# Stepwise Redesign of a Minibinder against a Histone-like Protein from *Imperialibacter*

## The starting design and its site

The target is a putative DNA-binding protein, histone-like, from *Imperialibacter*; the sequence shown may be one domain of it.

Target sequence: MSIQFKTVRRAEPGVVGGGQFKYYAAIERDRQVQMRQFIKAIWARSTVNMADVYAVIETFLQLIPEYLLDGRPIELGPLGKFSIGISSTGHLLPEEVNVYSIRNTRILFTPGNELKDQISLVKFVKVENDKLVLPTDVEPGQAA

The binder is a minibinder of 63 residues.

Starting design: SNFEDKEVKVKESEDGKSVLITITLTLNGEPHTVIFEVPKKDYSEEIKDFLVSLYEMMVLASQ

Folding the sequences together gives this model.
């Protein structure tokens, strides 16, 4: 299986005052797999009825946040590991650190080795529909 | 299709070692927000898309 990409033209990123326009590769994304499609694919590969597949998958999805909110990392083998991360304001004295020092709570995801190995084997196929990408078409964070 | 709005923001962490992915999904007028952190060496658009899809499924499963 391969990932398609196309050629896009945009200003060189990270150059103050805007760099020259250059051509870059950009992923040509296919349709998103919706949850119902994902569940149907699991059902097609199993002998378990579809209602039971739904119940198992819904429970799986609900348990992720439940364990994380208890501060428990979740190791899912080939997929990877989920855990809670935080950022904090800095203080000169240890006793100044409290719950209000926590600025952000986020989910740290570390991809598993099998997932990373499969990604490293991905083949890329160029498609011919090359179009100029206006600044409003670029990914978030692109400097204007 | 199930969400009224979906907003995804991507930026680098302050220490430059991670990518932060902020996902806000609006369902039935209620916003649901999460921040994922992925080590920069492991980040890709495919990982971002996976996490967006995962969070969509988690929000739907919580209804």
């Amino acid at each position: 299986m391969s990932i398609q990409f196309k050629t896009v033209r945009r200003a060189e990123p990270g150059v103050v005052g805007g760099g020259q326009f250059k051509y870059y590769a950009a992923i040509e994304r296919d349709r998103q797999v919706q949850m119902r499609q994902f569940i149907k694919a699991i059902w097609a590969r199993s002998t378990v009825n579809m209602a039971d597949v739904y119940a198992v998958i819904e429970t799986f999805l609900q348990l992720i946040p439940e364990y994380l909110l208890d501060g428990r990392p979740i190791e899912l083998g080939p997929l990877g590991k989920f855990s809670i991360g935080i950022s904090s304001t800095g203080h000169l004295l240890p006793e100044e650190v409290n719950v209000y020092s926590i600025r952000n709570t986020r989910i740290l995801f570390t991809p598993g080795n099998e997932l990373k190995d499969q990604i490293s084997l991905v083949k890329f196929v160029k498609v011919e529909n090359d179009k100029l990408v206006l600044p409003t078409d670029v990914e978030p964070g692109q400097a204007a | 299709s199930n969400f009224e709005d979906k907003e995804v923001k991507v930026k680098e962490s302050e220490d430059g070692k991670s990518v932060l992915i902020t996902i806000t999904l609006t369902l039935n007028g209620e916003p649901h927000t999460v921040i994922f952190e992925v080590p920069k060496k492991d980040y890709s658009e495919e990982i971002k898309d996976f996490l967006v899809s995962l969070y969509e499924m988690m929000v739907l499963a919580s209804q």

Two elements of the binder make most of the interface. The first is its third strand, which runs alongside a target strand. Here the binder's Ile35 and Glu37 form backbone hydrogen bonds with the target's Ile107, and Glu37 also does so with Phe109. The side chain of Glu37 adds a salt bridge to the target's Arg106, while Val34 and Phe36 rest on Ile107.

The second element is the binder's long helix. Its nonpolar side chains face a greasy surface on the target: Ile47, Phe50 and Leu51 meet Phe109, Leu54 meets Phe82, and Met57 and Met58 reach Leu61 and its neighbors. Charged residues lie nearby, with Glu45 and Asp49 both pairing with the target's Arg29. In the loop before the helix, Asp42 pairs with the target's Lys116. Two binder lysines sit less comfortably, Lys41 close to Lys116 and Lys48 close to Arg29.

The structures are computed models, and every change in binding is judged by a structure predictor's view of the interface, not by a laboratory measurement. Each mutant is compared with the template, the best design so far. An edit predicted to improve on the template is carried forward; any other is dropped.

## Glu46Lys and Phe50His

In terms of binding, Glu46Lys with Phe50His is predicted to be a large step backward from the template, which stays unchanged. Both positions lie on the binder's helix. In the template, Glu46 only grazes the target's Ile3 and Ile27, while Phe50 sits firmly against Leu79 and Phe109. Neither new side chain is placed reliably by the model. Histidine is more polar than phenylalanine and probably suits these nonpolar neighbors less well, though the pair does not show which edit does the harm.

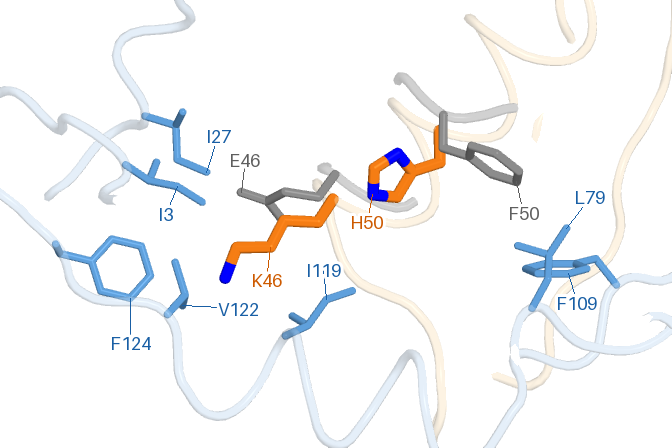
Close-up of Glu46Lys and Phe50His, with the old side chains in gray, the new ones in orange and target residues including Ile3, Ile27, Leu79 and Phe109 in blue. In every panel, a dashed line is a polar contact in that particular model; the discussion ignores those that don't recur across predictions.

## Pro39Lys and Ser53Thr

It is Pro39Lys with Ser53Thr that is being evaluated, and the resulting mutant is predicted to be a tighter binder of the target than the template. Both edits are carried forward. Pro39, at the end of the third strand, lightly touches the target's Leu108, Phe109 and Thr110; Lys39 keeps no steady contact. On the helix, Thr53 brushes the target's Gln32 just as Ser53 does. These contacts do not explain the gain, and it cannot be assigned to either edit.

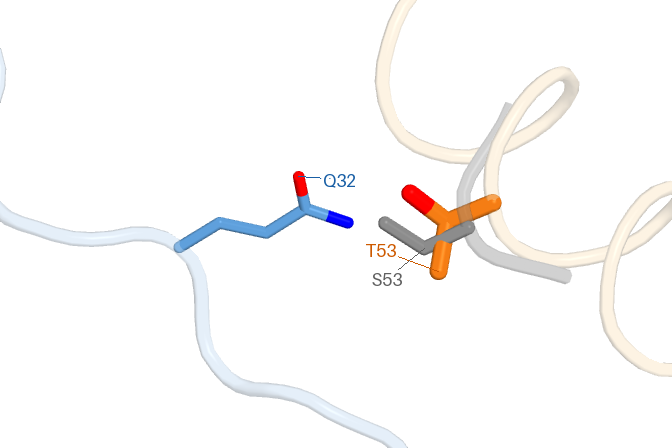
Close-up of Ser53Thr beside the target's Gln32.

## Lys11Arg and Phe36Trp

With Lys11Arg and Phe36Trp, the binder is expected to bind more tightly, and both edits join the template. Residue 11, on the first strand, has no steady contact with the target before or after. Residue 36, on the third strand, changes more: Phe36 rests on the target's Ile107, whereas Trp36 covers both Ile107 and Phe82. Elsewhere, the binder's Ile47 gains contact with Ile119. Tryptophan's larger aromatic surface plausibly helps here, although the two edits are not tested apart.

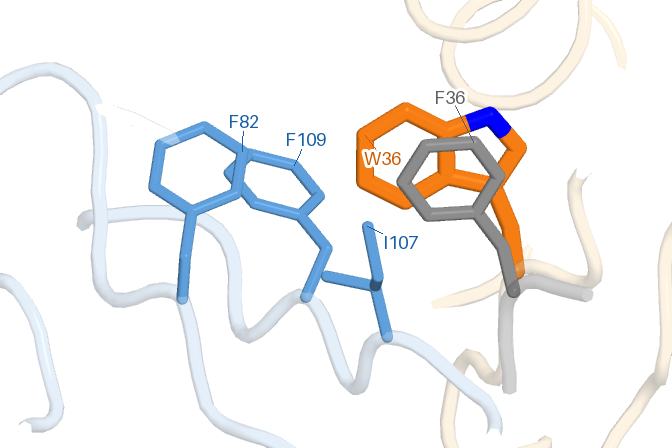
Close-up of Phe36Trp with the target's Phe82, Ile107 and Phe109.

## Glu56Tyr and Ala61Ser

Summary for Glu56Tyr with Ala61Ser: a predicted setback, so the template stands. Both residues are near the end of the helix. Glu56 hydrogen-bonds to the target's Gln32, but Tyr56 merely brushes it. Ser61 preserves what Ala61 does, resting on Leu61 and hydrogen-bonding through its backbone to Gln62. The binder's Phe3 also gains contact with Gln32. Losing the hydrogen bond at position 56 may contribute to the decline, but the paired edits leave this unproven.

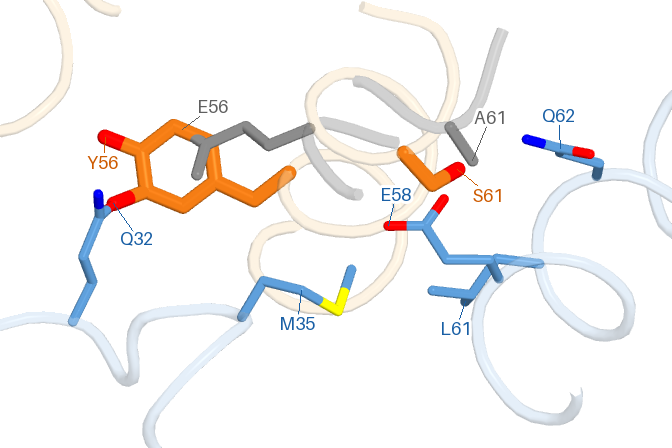
Close-up of Glu56Tyr and Ala61Ser with target residues including Gln32, Leu61 and Gln62.

## Leu51Tyr

In terms of binding, Leu51Tyr is predicted to be a large step backward from the template, and it is not kept. Leu51 is a helix residue that lies against the target's Phe109. The model finds no dependable position for Tyr51. Tyrosine is bulkier than leucine and carries a polar hydroxyl, either of which may be unwelcome at this nonpolar contact.

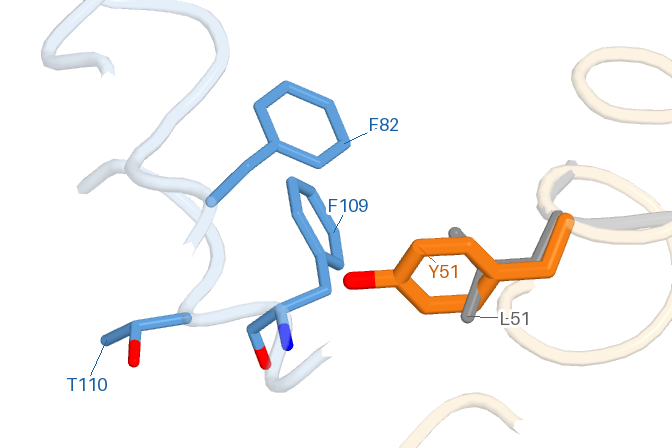
Close-up of Leu51Tyr, laid onto the template's pose, with the target's Phe82, Phe109 and Thr110.

## Leu54Arg

It is Leu54Arg that is being evaluated, and the resulting mutant is predicted to be a far looser binder of the target than the template, which is retained. Leu54, one helical turn or so beyond Leu51, covers the target's Phe82. Arg54 has no trustworthy placement. The likely problem is a positive charge introduced where a nonpolar side chain had met an aromatic ring.

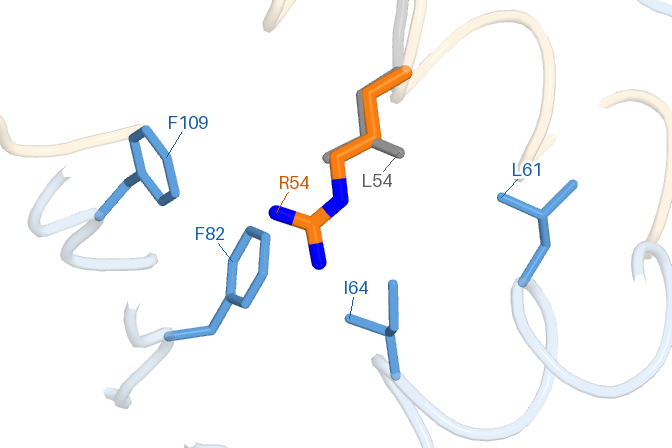
Close-up of Leu54Arg, laid onto the template's pose, with the target's Leu61, Ile64, Phe82 and Phe109.

## Glu56Ser

With Glu56Ser, the binder is expected to bind about as tightly as before, and the template does not change. Ser56 still hydrogen-bonds to the target's Gln32, as Glu56 does. The binder's Lys6 adds a hydrogen bond to the same glutamine, and Ala61 comes to rest on the target's Glu58. The result suggests that a small polar side chain can stand in for glutamate here, and that a negative charge is not essential.

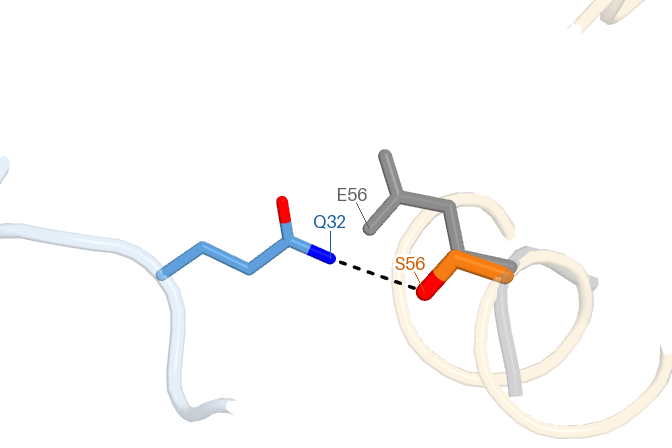
Close-up of Glu56Ser beside the target's Gln32.

## Leu51Met

Summary for Leu51Met: a large predicted setback, and the template keeps its leucine. Leu51 touches the target's Phe109, but the model cannot place Met51 with confidence. Methionine is nonpolar too, so polarity is not the issue. Its longer, unbranched side chain may fit less well, yet the contacts alone do not explain so large a drop.

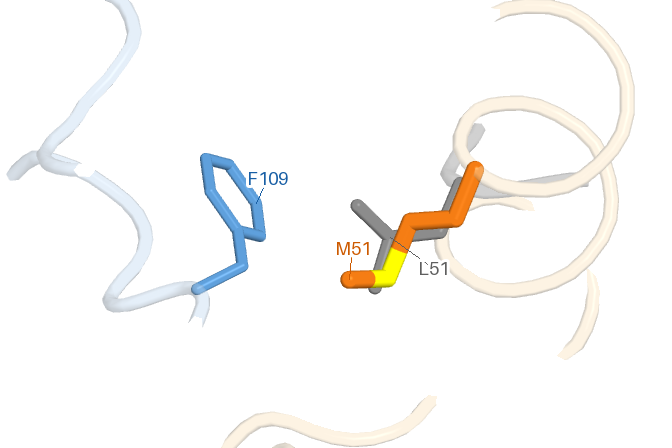
Close-up of Leu51Met beside the target's Phe109.

## Glu37Met and Asp49Met

In terms of binding, Glu37Met with Asp49Met is predicted to be a large step backward from the template, and neither edit is kept. On the third strand, Glu37 forms a salt bridge with the target's Arg106 and also touches Leu108. On the helix, Asp49 forms one with Arg29. Neither methionine is placed reliably. Both edits remove a negative charge that faces an arginine, which probably matters, but the share due to each is unknown.

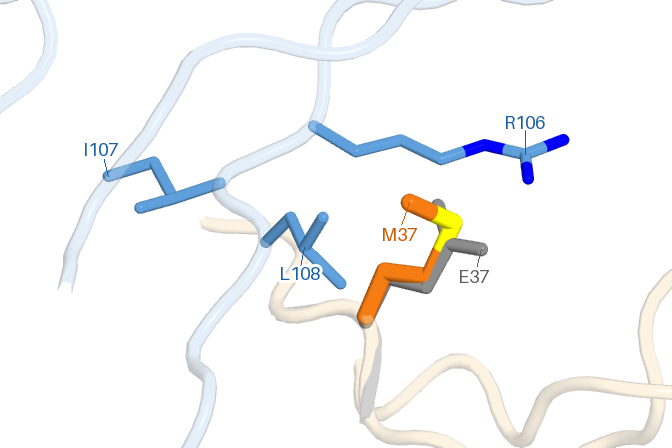
Close-up of Glu37Met, laid onto the template's pose, with the target's Arg106, Ile107 and Leu108.

## Met57Ala

It is Met57Ala that is being evaluated, and the resulting mutant is predicted to be a far looser binder of the target than the template, which remains in place. In the template, Met57 reaches from the helix to the target's Met35, Phe38 and Leu61. Ala57 touches only Leu61. Because this edit stands alone, the drop belongs to position 57, and the smaller side chain's lost nonpolar contact is a likely cause.

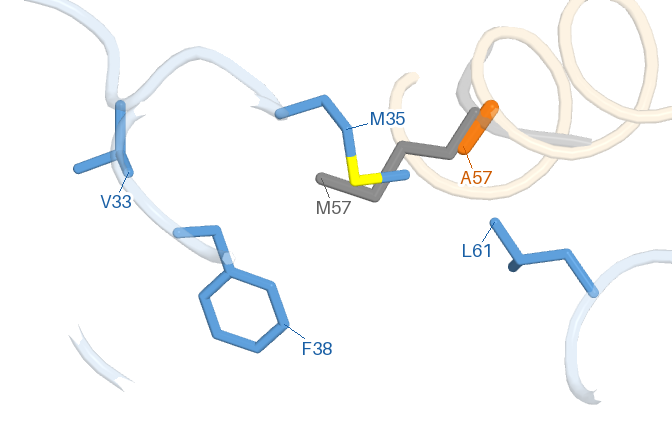
Close-up of Met57Ala with the target's Val33, Met35, Phe38 and Leu61.

## Trp36Tyr and Asp49Glu

With Trp36Tyr and Asp49Glu, the binder is expected to bind far less tightly, so both edits are dropped. The contacts give little warning of this. Tyr36 still covers the target's Phe82 and Ile107, and Glu49 keeps the salt bridge to Arg29 while also resting against it. Tyrosine offers a smaller aromatic surface than tryptophan, but that is at most a partial explanation; the contacts do not account for the size of the loss.

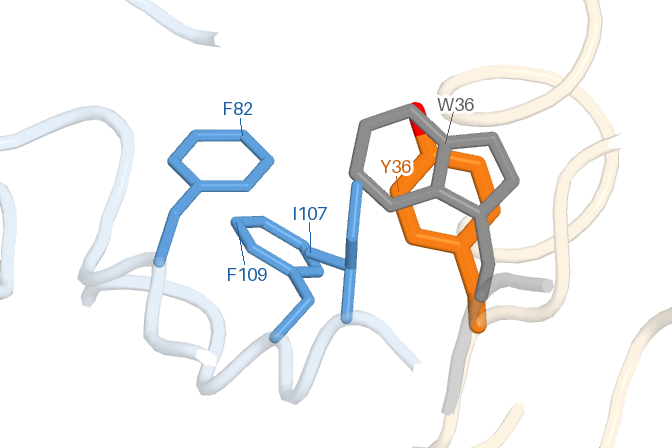
Close-up of Trp36Tyr with the target's Phe82, Ile107 and Phe109.

## Trp36Tyr and Leu54Trp

Summary for Trp36Tyr with Leu54Trp: a predicted setback, leaving the template as it was. Tyr36 again keeps Phe82 and Ile107. Trp54 touches more of the target than Leu54 does, adding Ile64 and Leu76 to Phe82, and the binder's Phe50 gains Leu115. However, the binder's Glu45 loses its salt bridge with Arg29. That loss may offset the added nonpolar contact, though the effects of the two edits cannot be separated.

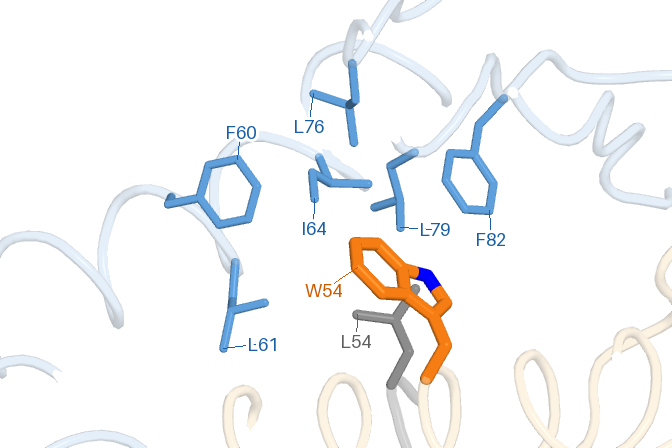
Close-up of Leu54Trp with target residues including Ile64, Leu76 and Phe82.

## Val38Phe and Asp49Tyr

In terms of binding, Val38Phe with Asp49Tyr is predicted to be a large step backward from the template, and it is set aside. Val38, on the third strand, only skims the target's Phe109, while Asp49 holds its salt bridge to Arg29. Neither replacement settles into a reliable position. Tyrosine lacks the negative charge that pairs with Arg29, a plausible reason for the loss, but Val38Phe may also play a part.

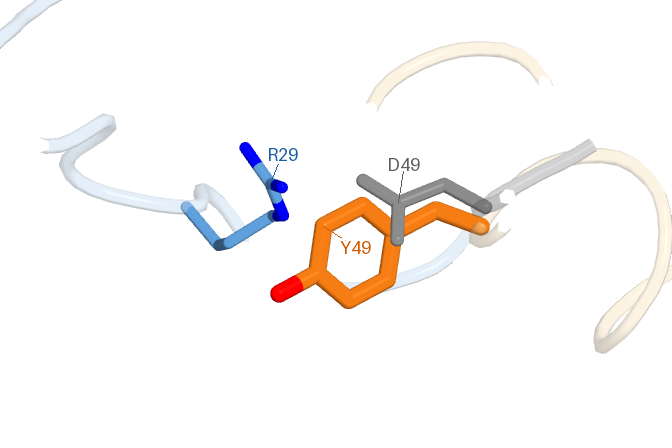
Close-up of Asp49Tyr, laid onto the template's pose, with the target's Arg29.

## Leu20Glu and Met57Ile

It is Leu20Glu with Met57Ile that is being evaluated, and the resulting mutant is predicted to be a far looser binder of the target than the template, which is unchanged. Leu20, on the second strand, rests on the target's Arg106, and Met57 spans Met35, Phe38 and Leu61. Neither new side chain is placed with confidence. Isoleucine is nonpolar but shorter than methionine, so it may not cover the same surface. The contribution of Leu20Glu remains open.

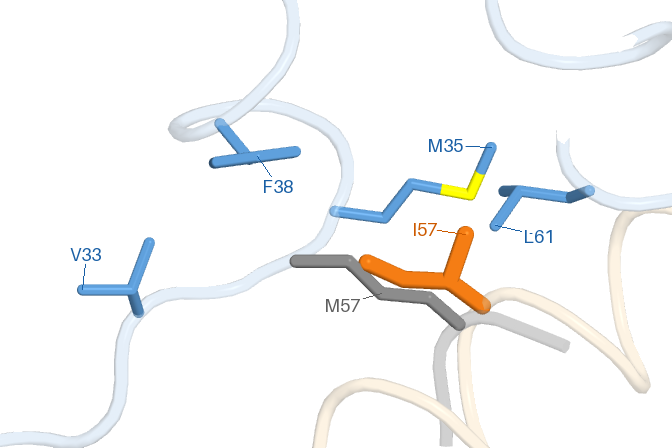
Close-up of Met57Ile with the target's Val33, Met35, Phe38 and Leu61.

## Glu56Ile and Met57Thr

With Glu56Ile and Met57Thr, the binder is expected to bind far less tightly, and the template is kept. Glu56 provides the hydrogen bond to the target's Gln32; its neighbor Met57 provides nonpolar contact with Met35, Phe38 and Leu61. The model is unsure of both replacements. The edits exchange the character of the two sites, putting a nonpolar side chain at 56 and a smaller, more polar one at 57, which probably suits neither. Their separate effects are not known.

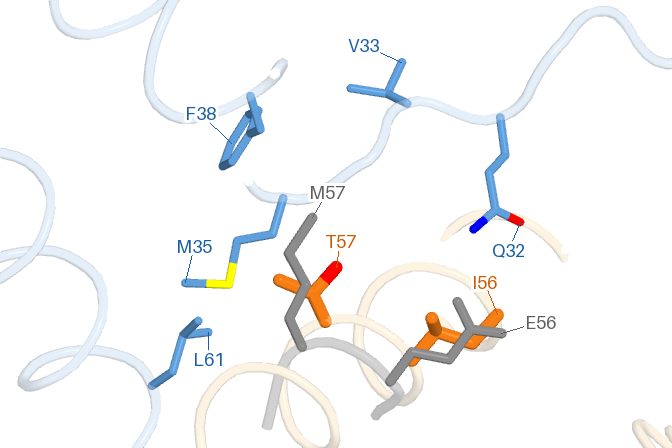
Close-up of Glu56Ile and Met57Thr with target residues including Gln32, Met35, Phe38 and Leu61.

## Asp49Tyr and Phe50His

Summary for Asp49Tyr with Phe50His: a large predicted setback, and the template carries on without them. Asp49 pairs with the target's Arg29, and Phe50 lies on Leu79 and Phe109. Neither Tyr49 nor His50 has a dependable pose. Together the edits remove a charge partner and replace a nonpolar ring with a more polar one, a likely double cost that this mutant cannot divide between them.

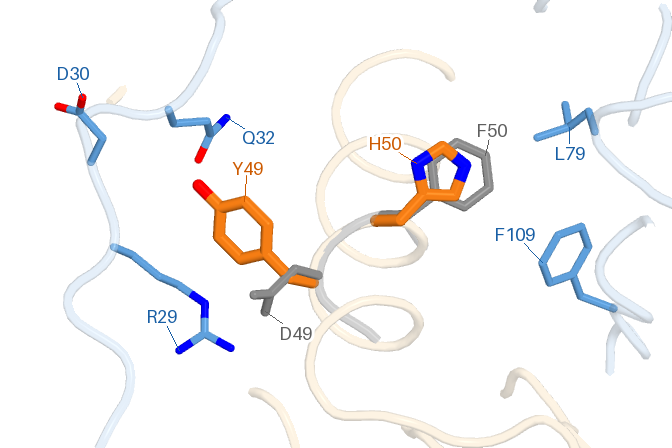
Close-up of Asp49Tyr and Phe50His with target residues including Arg29, Leu79 and Phe109.

## Glu46Ile

In terms of binding, Glu46Ile is predicted to be an improvement over the template, and it is carried forward. In the template, Glu46 rests on the target's Ile119. Ile46 keeps that contact and adds Ile3 and Val122, while the neighboring Glu45 gains contact with Ile27 and retains its salt bridge to Arg29. A nonpolar side chain plausibly suits this cluster of nonpolar target residues better than a charged one. As a single edit, it ties the gain to position 46.

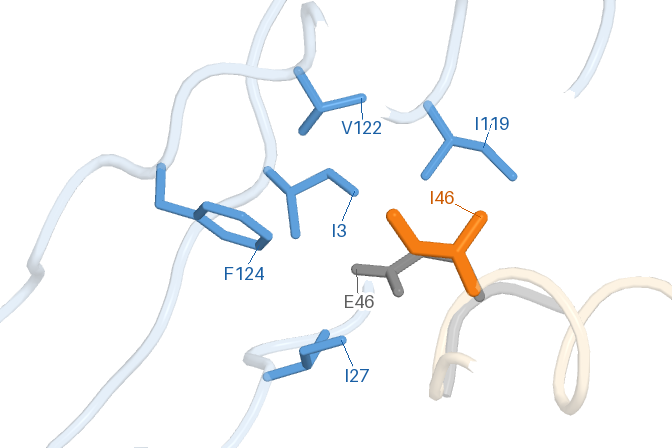
Close-up of Glu46Ile with target residues including Ile3, Ile27, Ile119 and Val122.

## The final design

The best design overall is the template with Glu46Ile added. It combines Lys11Arg, Phe36Trp, Pro39Lys, Glu46Ile and Ser53Thr, and is predicted to bind far better than the starting design. Its interface is modelled with confidence.

Final design: SNFEDKEVKVRESEDGKSVLITITLTLNGEPHTVIWEVKKKDYSEIIKDFLVTLYEMMVLASQ

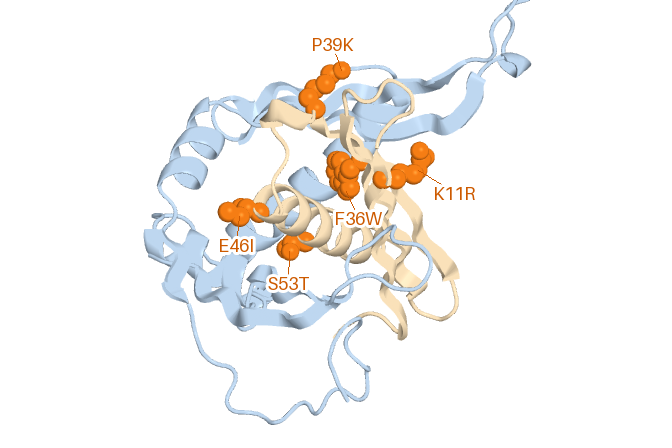
The whole final complex, with the target in pale blue, the binder in pale orange and the side chains that differ from the start shown as orange spheres.

## What this target wants from a binder

The predictions favor a nonpolar helix face framed by well-placed negative charges. Leucine at 51 is the most clearly supported choice, since tyrosine and methionine each fail there alone. At 54, leucine is favored over arginine; tryptophan was tried only alongside another edit, and its extra contacts brought no predicted gain. Position 57 wants methionine's reach: alanine alone costs much, and isoleucine and threonine fare badly in paired edits. Phenylalanine at 50 also looks valuable, though histidine was never tested there by itself.

At 46, isoleucine is favored over glutamate beside the target's Ile3, Ile119 and Val122. At 36, tryptophan appears in a favorable pair and tyrosine in two unfavorable ones, so a large aromatic side chain is a reasonable but unisolated preference.

The target's arginines call for acidic partners. Aspartate at 49 faces Arg29, and every replacement tried there accompanies a large predicted loss, even glutamate, which keeps the salt bridge; all were paired with other edits. Glutamate at 37 faces Arg106, but was tested only once, and in company. Position 56 is more tolerant: serine does as well as glutamate while keeping the hydrogen bond to Gln32.

What the predictions advise against is placing charge or added polarity against the nonpolar surface, trimming the side chain at 57, and assuming that more contacts mean tighter binding. The benefit seen with Pro39Lys and Ser53Thr remains unexplained, and is better treated as an observation than as a rule.